# Fitting a helical minibinder to a calponin-homology domain protein

This site on the calponin-homology (CH) domain-containing protein of Dracunculus medinensis poses a problem of mixed chemistry. Aromatic and aliphatic patches lie among arginines and lysines on an extended helical surface, and our 91-residue, two-helix binder has to accommodate both.

Target: MQADLLIAVKVANDFKTEAQQEILKLSDKINELQKRRHSSRRNALLHWAKKIIANQYSQLDVTNFSSDWADGRALCFLFSAFFPKKIDIIGNLNAEKCVELALKTGQEVGVSVNLSVPDFVREDRPDWTIIMKYILNVYYIVSDLGKYTNM

Starting binder: MDSIFDILQQLKEVFKSDKEEDRILEKLEKLKKQLEELFDDLDSSKDPKRSFRAIARIFSILQKLKPFLKDYFKLVEKSDEAIRKFFKSSS

The predicted pose of the binder on its target:
């Protein structure tokens, strides 16, 4: 009786320990894969935006989703690639006016992520996660244009 | 416009699986929470019958995890391939 109980307790504890260790290993693996997948997708979206913006203005080299977007020029050129009749970048605008123009254009074309000038024009760098979320939404908007063949 | 459209199409496969990934991860998190509750039951249980039932359920949930894990790893493999093709075609 007592020996049987001790064996049962040991078996249960060994099983629990092994199961907990397996779950920790799987959680760590999934977290690693999520981080790598997020990084790879961020880099692909950035490469996409970089190519489009450089095609509009070859002197503008976008390498991040933070400081390179702060003055609004990158976003304006991105929109001008897909909506040239809605945005004109010929004039020299200060950063605040440039961001205002870009965000107004985004609202007109259906971007649902709401940002404001202080999200871009700051003493510190813009938060790359909110900028990336906005650019991803722009990507979804413009990718649907190909389905309908015009804008 | 044609070159812009080509670039758009190259990226579609990279983001195609976002909703499926969220669904799989949600299921995995739900099963993980059920396991954590059962681990707590084992820690607090002094009744061998309850402990045996908790072990049986833990084993059952571990078996339920396997197909979702397999699906997740396949999704990651397809995503990695889409990323590789995107950068190859974009370079």
């Amino acid at each position: 009786m007592q020996a049987d109980l001790l064996i049962a307790v040991k078996v249960a504890n060994d099983f629990k320990t092994e199961a907990q260790q397996e779950i920790l290993k799987l959680s760590d693996k999934i977290n690693e894969l999520q981080k790598r997948r997020h990084s790879s997708r961020r880099n692909a979206l950035l490469h996409w935006a970089k190519k489009i913006i450089a095609n509009q203005y070859s002197q503008l080299d976008v390498t991040n989703f933070s400081s390179d977007w702060a003055d609004g020029r990158a976003l304006c050129f991105l929109f001008s690639a897909f909506f040239p009749k809605k945005i004109d970048i010929i004039g020299n605008l200060n950063a605040e006016k440039c961001v205002e123009l870009a965000l107004k254009t985004g609202q007109e074309v259906g971007v649902s992520v709401n940002l404001s000038v202080p999200d871009f024009v700051r003493e510190d760098r813009p938060d790359w996660t909110i900028i990336m979320k906005y650019i991803l939404n722009v990507y979804y908007i413009v990718s649907d244009l190909g389905k309908y063949t015009n804008m | 416009m044609d070159s812009i459209f080509d670039i758009l199409q190259q990226l579609k496969e990279v983001f195609k699986s976002d909703k499926e990934e969220d669904r799989i991860l949600e299921k995995l998190e739900k099963l993980k929470k059920q396991l954590e509750e059962l681990f707590d039951d084992l820690d607090s249980s002094k009744d061998p019958k309850r402990s045996f039932r908790a072990i049986a359920r833990i084993f059952s949930i571990l078996q339920k995890l396997k197909p979702f894990l397999k699906d997740y790893f396949k999704l990651v493999e397809k995503s990695d391939e889409a990323i590789r093709k995107f950068f190859k075609s974009s370079s």

All structures and binding effects here are computed predictions, presumably reasonable but not measured. Each variant is built on the baseline, the best design so far, and replacements always refer to the binder.

## 1. Phe39Tyr/Leu42Trp

In helix 1, Phe39 lies against target Lys16, Ala19 and Gln20, and Leu42 against Lys16. The pair is predicted to be strongly affinity-reducing. Tyr39 hydrogen-bonds to target Gln20 but leaves Ala19, while Trp42 reaches target Phe15. The added bulk may fit poorly.

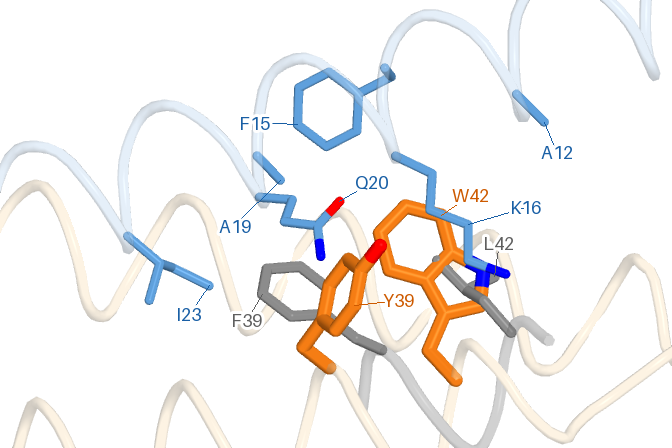
Phe39Tyr/Leu42Trp near target Phe15, Lys16 and Gln20, with old side chains gray, new ones orange and target residues blue. Throughout, dashed lines are the polar contacts of just the one model drawn; the discussion ignores those that don't recur across predictions.

## 2. Asp18Trp/Phe39Asn

Asp18, in helix 1, salt-bridges to target Arg41 and hydrogen-bonds to Tyr140; Phe39 covers target Ala19 and its neighbors. Introduced together, these replacements are a large setback for predicted binding. Trp18 meets target Arg41 and Leu136 without those polar bonds, and Asn39 bonds to target Gln20. Losing either the charge or the phenyl ring could be responsible.

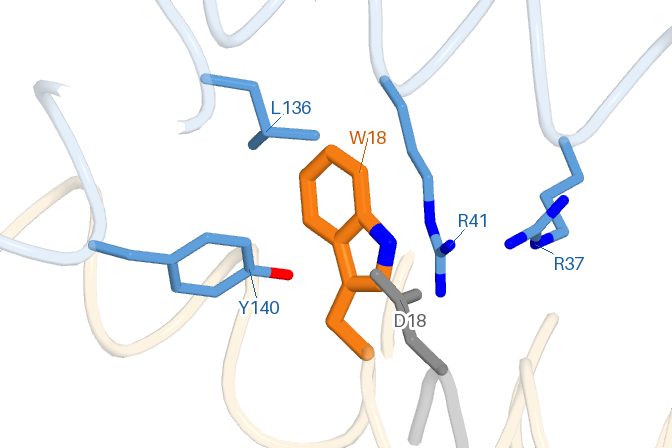
Asp18Trp beside target Arg37, Arg41, Leu136 and Tyr140.

## 3. Val14Thr/Tyr72Thr

Val14 in helix 1 touches target Arg41, and Tyr72 in helix 2 rests on target Ile30 and Leu33. Against this target, the variant is computed to be very unfavorable. Its placement is too uncertain to read contacts from, so lost hydrophobic packing is only a guess.

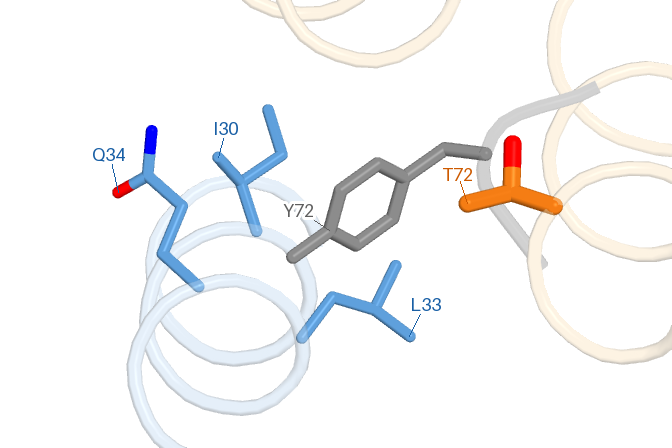
Tyr72Thr with target Ile30, Leu33 and Gln34.

## 4. Ile83Leu/Phe86Asn

Late in helix 2, Ile83 meets target Ser40 and Arg41, while Phe86 sits against target Ala44, His47 and Trp48. The prediction is sharply affinity-reducing, and no reliable arrangement emerges. Stripping a ring from an aromatic patch is a plausible cause, though Leu83 may contribute.

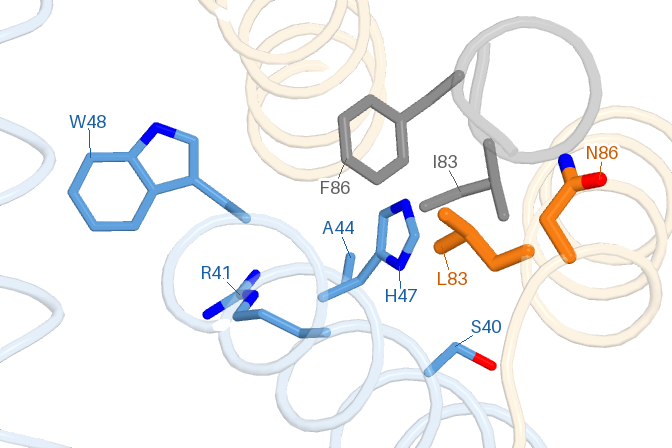
Ile83Leu/Phe86Asn with target Ser40, Arg41, His47 and Trp48.

## 5. Met1Ser/Leu11Phe

The terminal Met1 has no lasting contact, whereas Leu11 in helix 1 nestles among target Ala44, Leu45, Trp48 and Tyr139. In this binder, the pair improves predicted binding and becomes the baseline. Phe11 keeps the same partners, Ser1 stays free, and binder Lys12 gains a hydrogen bond to the target's Ser143 backbone. The ring may fill the pocket better, but its effect is not isolated.

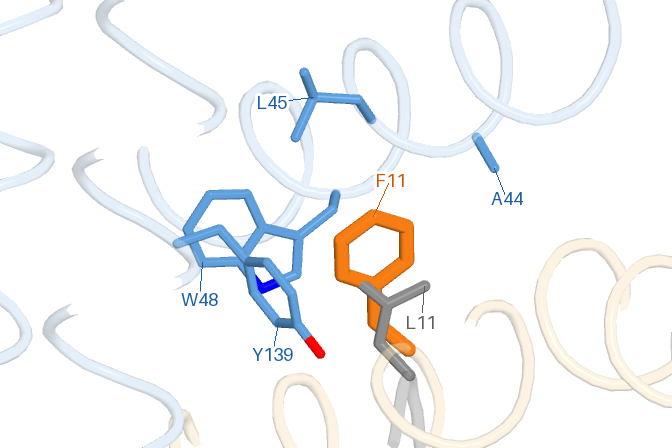
Leu11Phe among target Ala44, Leu45, Trp48 and Tyr139.

## 6. Phe87Gln/Ser89Gln

Near the end of helix 2, Phe87 covers target Asn43, Ala44 and His47, and Ser89 hydrogen-bonds to target Lys51. The modelled effect is unfavorable. Gln87 retains only His47, and Gln89 merely grazes Lys51, suggesting a cost from reduced packing, the missing bond, or both.

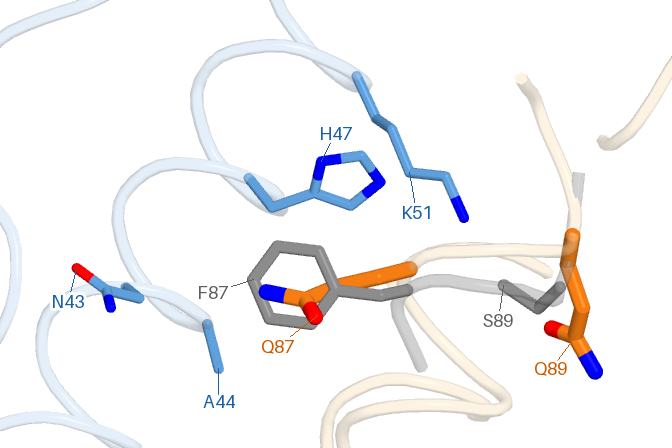
Phe87Gln/Ser89Gln beside target Asn43, Ala44, His47 and Lys51.

## 7. Leu8Ala/Lys32Leu

In helix 1, Leu8 is surrounded by target Trp48, Phe82, Tyr139, Val142 and Ser143; Lys32 only brushes target Ile23 and Ser27. This variant is predicted to be strongly affinity-reducing. Ala8 reaches only Phe82, and Leu32 remains peripheral. An underfilled hydrophobic pocket is the likeliest explanation.

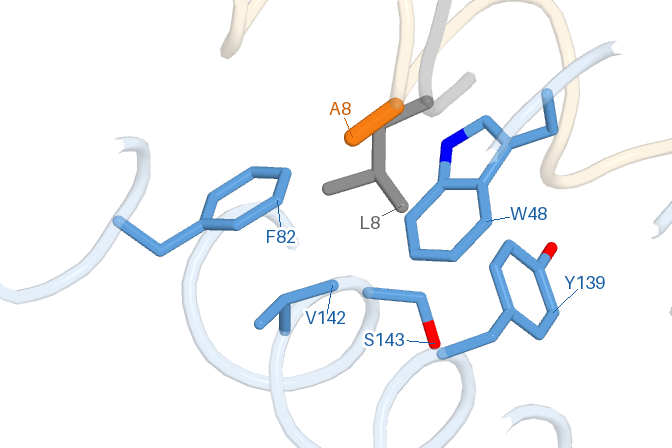
Leu8Ala among target Trp48, Phe82, Tyr139 and Val142.

## 8. Lys12Tyr/Glu21Leu

Lys12 lies along target Tyr139 and bonds to the Ser143 backbone; Glu21, also in helix 1, pairs with target Arg37. Together, the replacements are a major setback for computed binding. Tyr12 hardly reaches Tyr139, and Leu21 touches Arg37 without balancing its charge. Either lost polar interaction could matter.

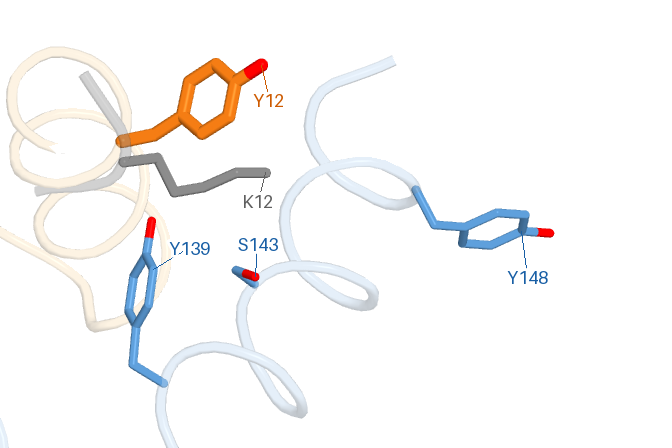
Lys12Tyr near target Tyr139, Ser143 and Tyr148.

## 9. Leu28Phe/Phe52Met

Leu28 in helix 1 skims target Ile30, while Phe52 in helix 2 has no consistent partner. The prediction shows essentially no effect, so the baseline stands. Phe28 settles against target Leu26 and Ile30, but binder Asp22 loses its salt bridge to target Arg37, perhaps offsetting the gain.

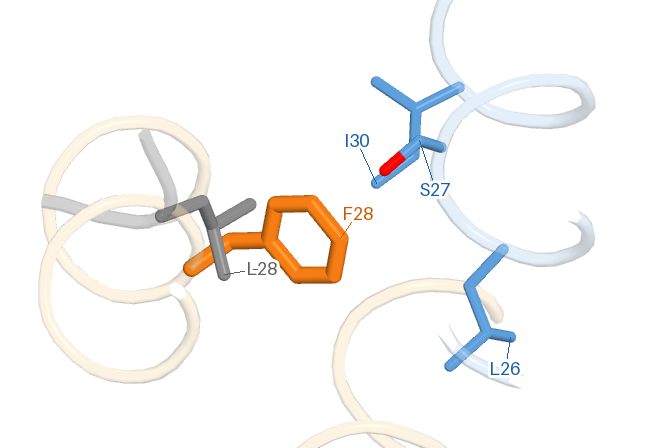
Leu28Phe beside target Leu26, Ser27 and Ile30.

## 10. Phe39Glu/Asp80Gln

Phe39 contacts target Lys16, Ala19 and Gln20, and Asp80 in helix 2 pairs with target Arg36. The computed result is strongly affinity-reducing. Glu39 touches target Gln20 and Ile23 without pairing with Lys16, and Gln80 trades its salt bridge for a hydrogen bond to target Ser40. Position 39 may prefer a nonpolar ring, although it has never changed alone.

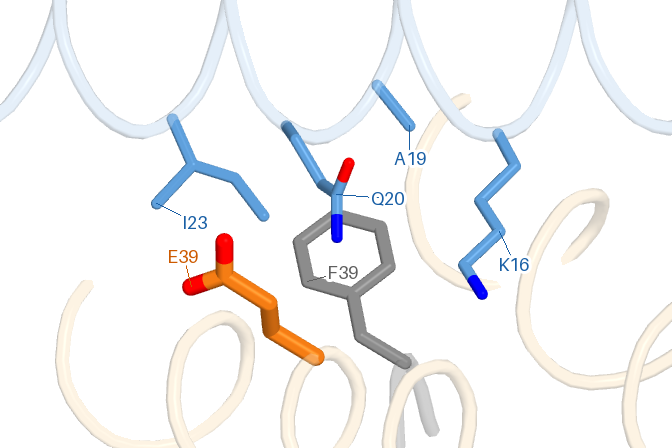
Phe39Glu near target Lys16, Ala19, Gln20 and Ile23.

## 11. Phe11Leu/Phe86Tyr

Phe11 sits among target Ala44, Leu45, Trp48 and Tyr139; Phe86 meets target Ala44, His47, Trp48 and Lys51. Introduced here, the pair is neutral for predicted binding and is not kept. Leu11 loses Ala44 and Leu45, while Tyr86 preserves aromatic packing and hydrogen-bonds to His47 and the Trp48 backbone. The effects may cancel, or both may be small.

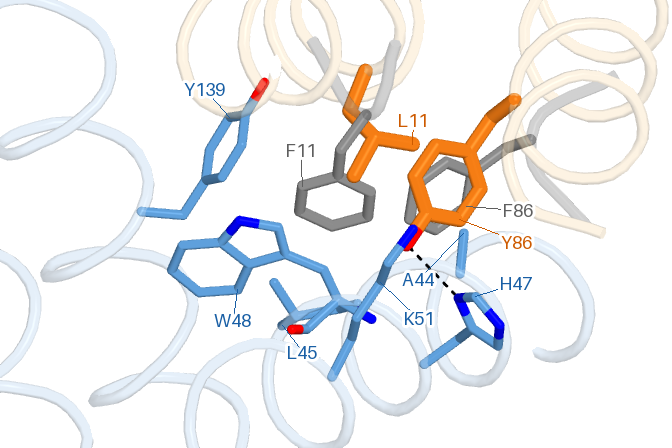
Phe11Leu/Phe86Tyr with target Ala44, His47, Trp48 and Tyr139.

## 12. Leu8Gly/Ile58Leu

Leu8 occupies the pocket around target Trp48, Phe82 and Tyr139, and Ile58 in helix 2 touches target Phe15. The modelled outcome is very unfavorable. Leu58 keeps its partner, but Gly8 scarcely meets Trp48. As with alanine, the pocket is probably left hollow, and glycine may also loosen the helix.

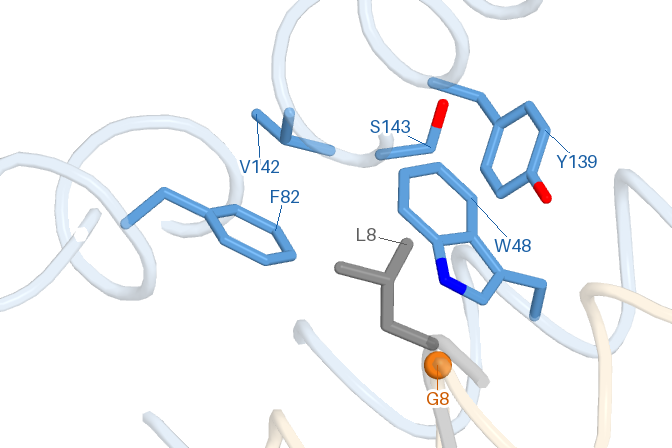
Leu8Gly among target Trp48, Phe82, Tyr139 and Val142.

## 13. Lys12Ile/Phe87Tyr

Lys12 engages target Tyr139 and Ser143, and Phe87 covers target Asn43, Ala44 and His47. The pair is predicted to be affinity-neutral, leaving the baseline unchanged. Ile12 loses the Ser143 bond, while Tyr87 stays against His47 and bonds to the Asn43 and Ala44 backbones. Either the lysine is dispensable or the tyrosine compensates.

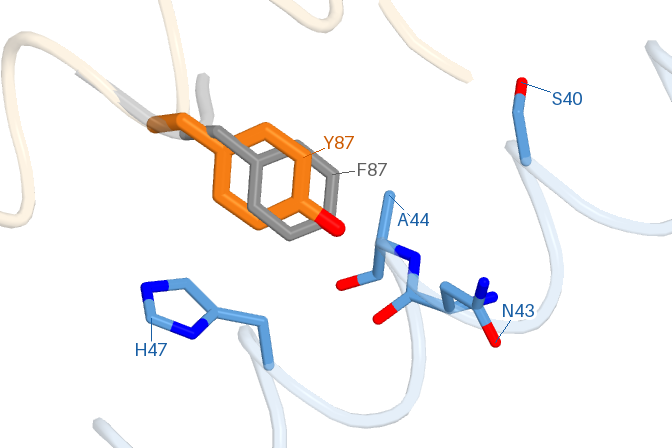
Phe87Tyr beside target Ser40, Asn43, Ala44 and His47.

## 14. Gln10Glu/Lys12Leu

Gln10 in helix 1 grazes target Lys51, while Lys12 contacts target Tyr139 and Ser143. In this binder, the replacements are a large setback for expected binding. Glu10 forms no salt bridge, and Leu12 touches Ser143 without a hydrogen bond. The Ile12 variant lost that bond too, so the contacts do not readily explain this drop.

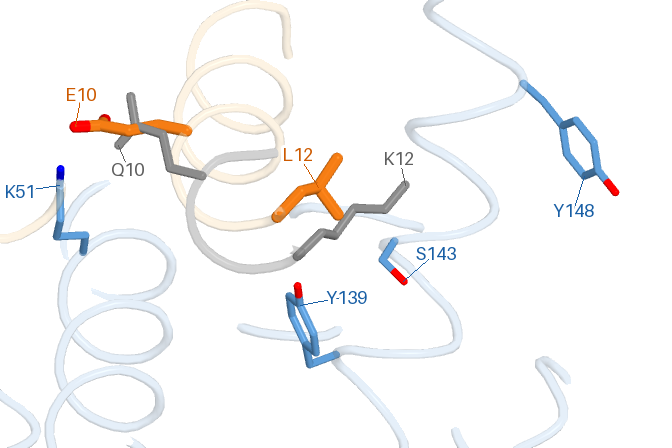
Gln10Glu/Lys12Leu with target Lys51, Tyr139 and Ser143.

## 15. Asp80Tyr/Phe86Asn

Asp80 pairs with target Arg36, and Phe86 rests on the patch around target His47 and Trp48. Against this target, the prediction is very unfavorable, with no trustworthy placement. Both Asn86 variants behave this way, which implicates the missing ring without isolating it.

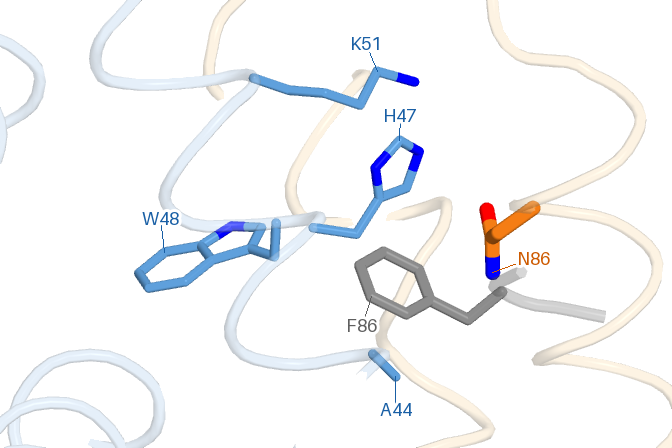
Phe86Asn with target Ala44, His47, Trp48 and Lys51.

## 16. Phe15Met/Phe73Glu

The binder's Phe15, in helix 1, touches target Arg41 and Tyr139; Phe73, in helix 2, lies on target Lys29 and Leu33. The pair is predicted to be affinity-enhancing and becomes the baseline. Met15 keeps both partners, Glu73 salt-bridges to Lys29 while still touching Leu33, and binder Asp18 regains its bond to target Tyr140. Charge pairing plausibly helps, as may methionine's flexibility.

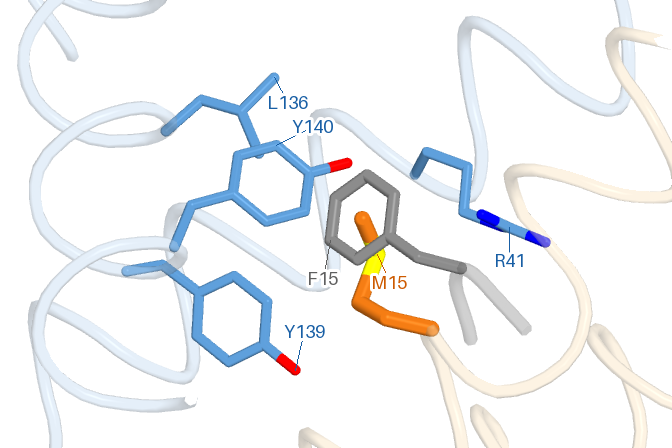
Phe15Met near target Arg41, Leu136, Tyr139 and Tyr140.

## 17. Phe87Ile/Ser91Asn

Phe87 lies over target Asn43, Ala44 and His47, while the terminal Ser91 has no stable contact. Introduced into the baseline, the pair is neutral for modelled binding and is not kept. Ile87 holds Asn43 and His47, and Asn91 just brushes His47. A nonaromatic hydrophobe apparently can serve at position 87.

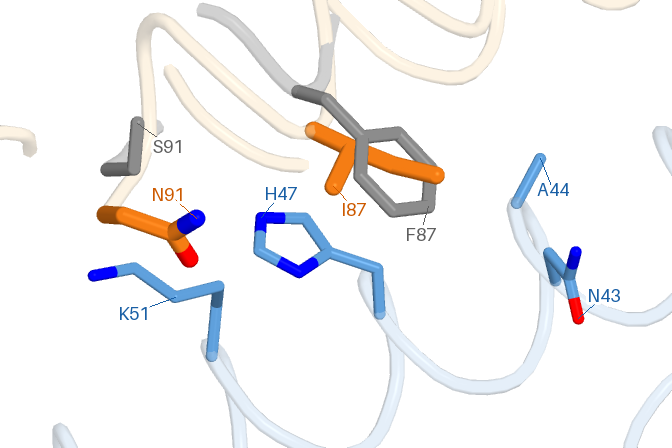
Phe87Ile/Ser91Asn beside target Asn43, Ala44, His47 and Lys51.

## What this target wants

The best design is variant 16, carrying Met1Ser/Leu11Phe/Phe15Met/Phe73Glu. It has a confidently modelled interface and is predicted to bind far better than the start.

Final binder: SDSIFDILQQFKEVMKSDKEEDRILEKLEKLKKQLEELFDDLDSSKDPKRSFRAIARIFSILQKLKPFLKDYEKLVEKSDEAIRKFFKSSS

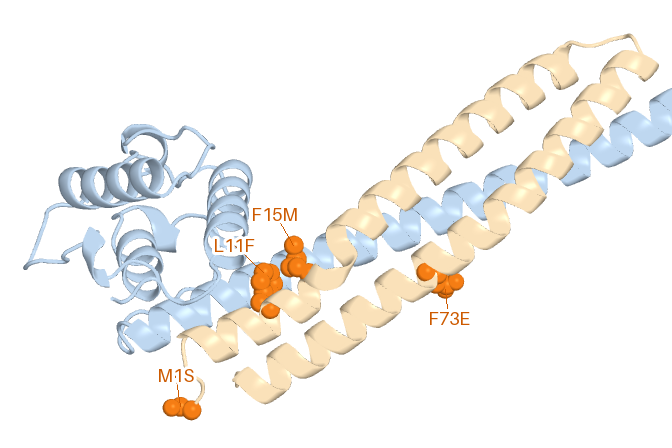
The final complex, with the target pale blue, the binder pale orange and side chains that differ from the start as orange spheres.

Because replacements came in pairs, individual preferences are inferences. The predictions favor substantial hydrophobic side chains around target Trp48 and Tyr139: leucine at binder position 8, phenylalanine or possibly leucine at 11, and an aromatic ring at 86. They also favor keeping binder Phe39, while position 15 accepts methionine and 87 accepts phenylalanine, tyrosine or isoleucine.

Between these patches, the predictions favor carboxylates facing the target's basic residues. Binder Asp18 and Glu21 pair with target Arg37 and Arg41, Glu73 with target Lys29, and Asp80 with target Arg36. Binder Lys12 is safest retained, though the evidence is mixed. The changes to avoid are shrinking Leu8, putting polar nonaromatic residues at 39, 86 or 87, and giving up the acids at 18, 21 or 80.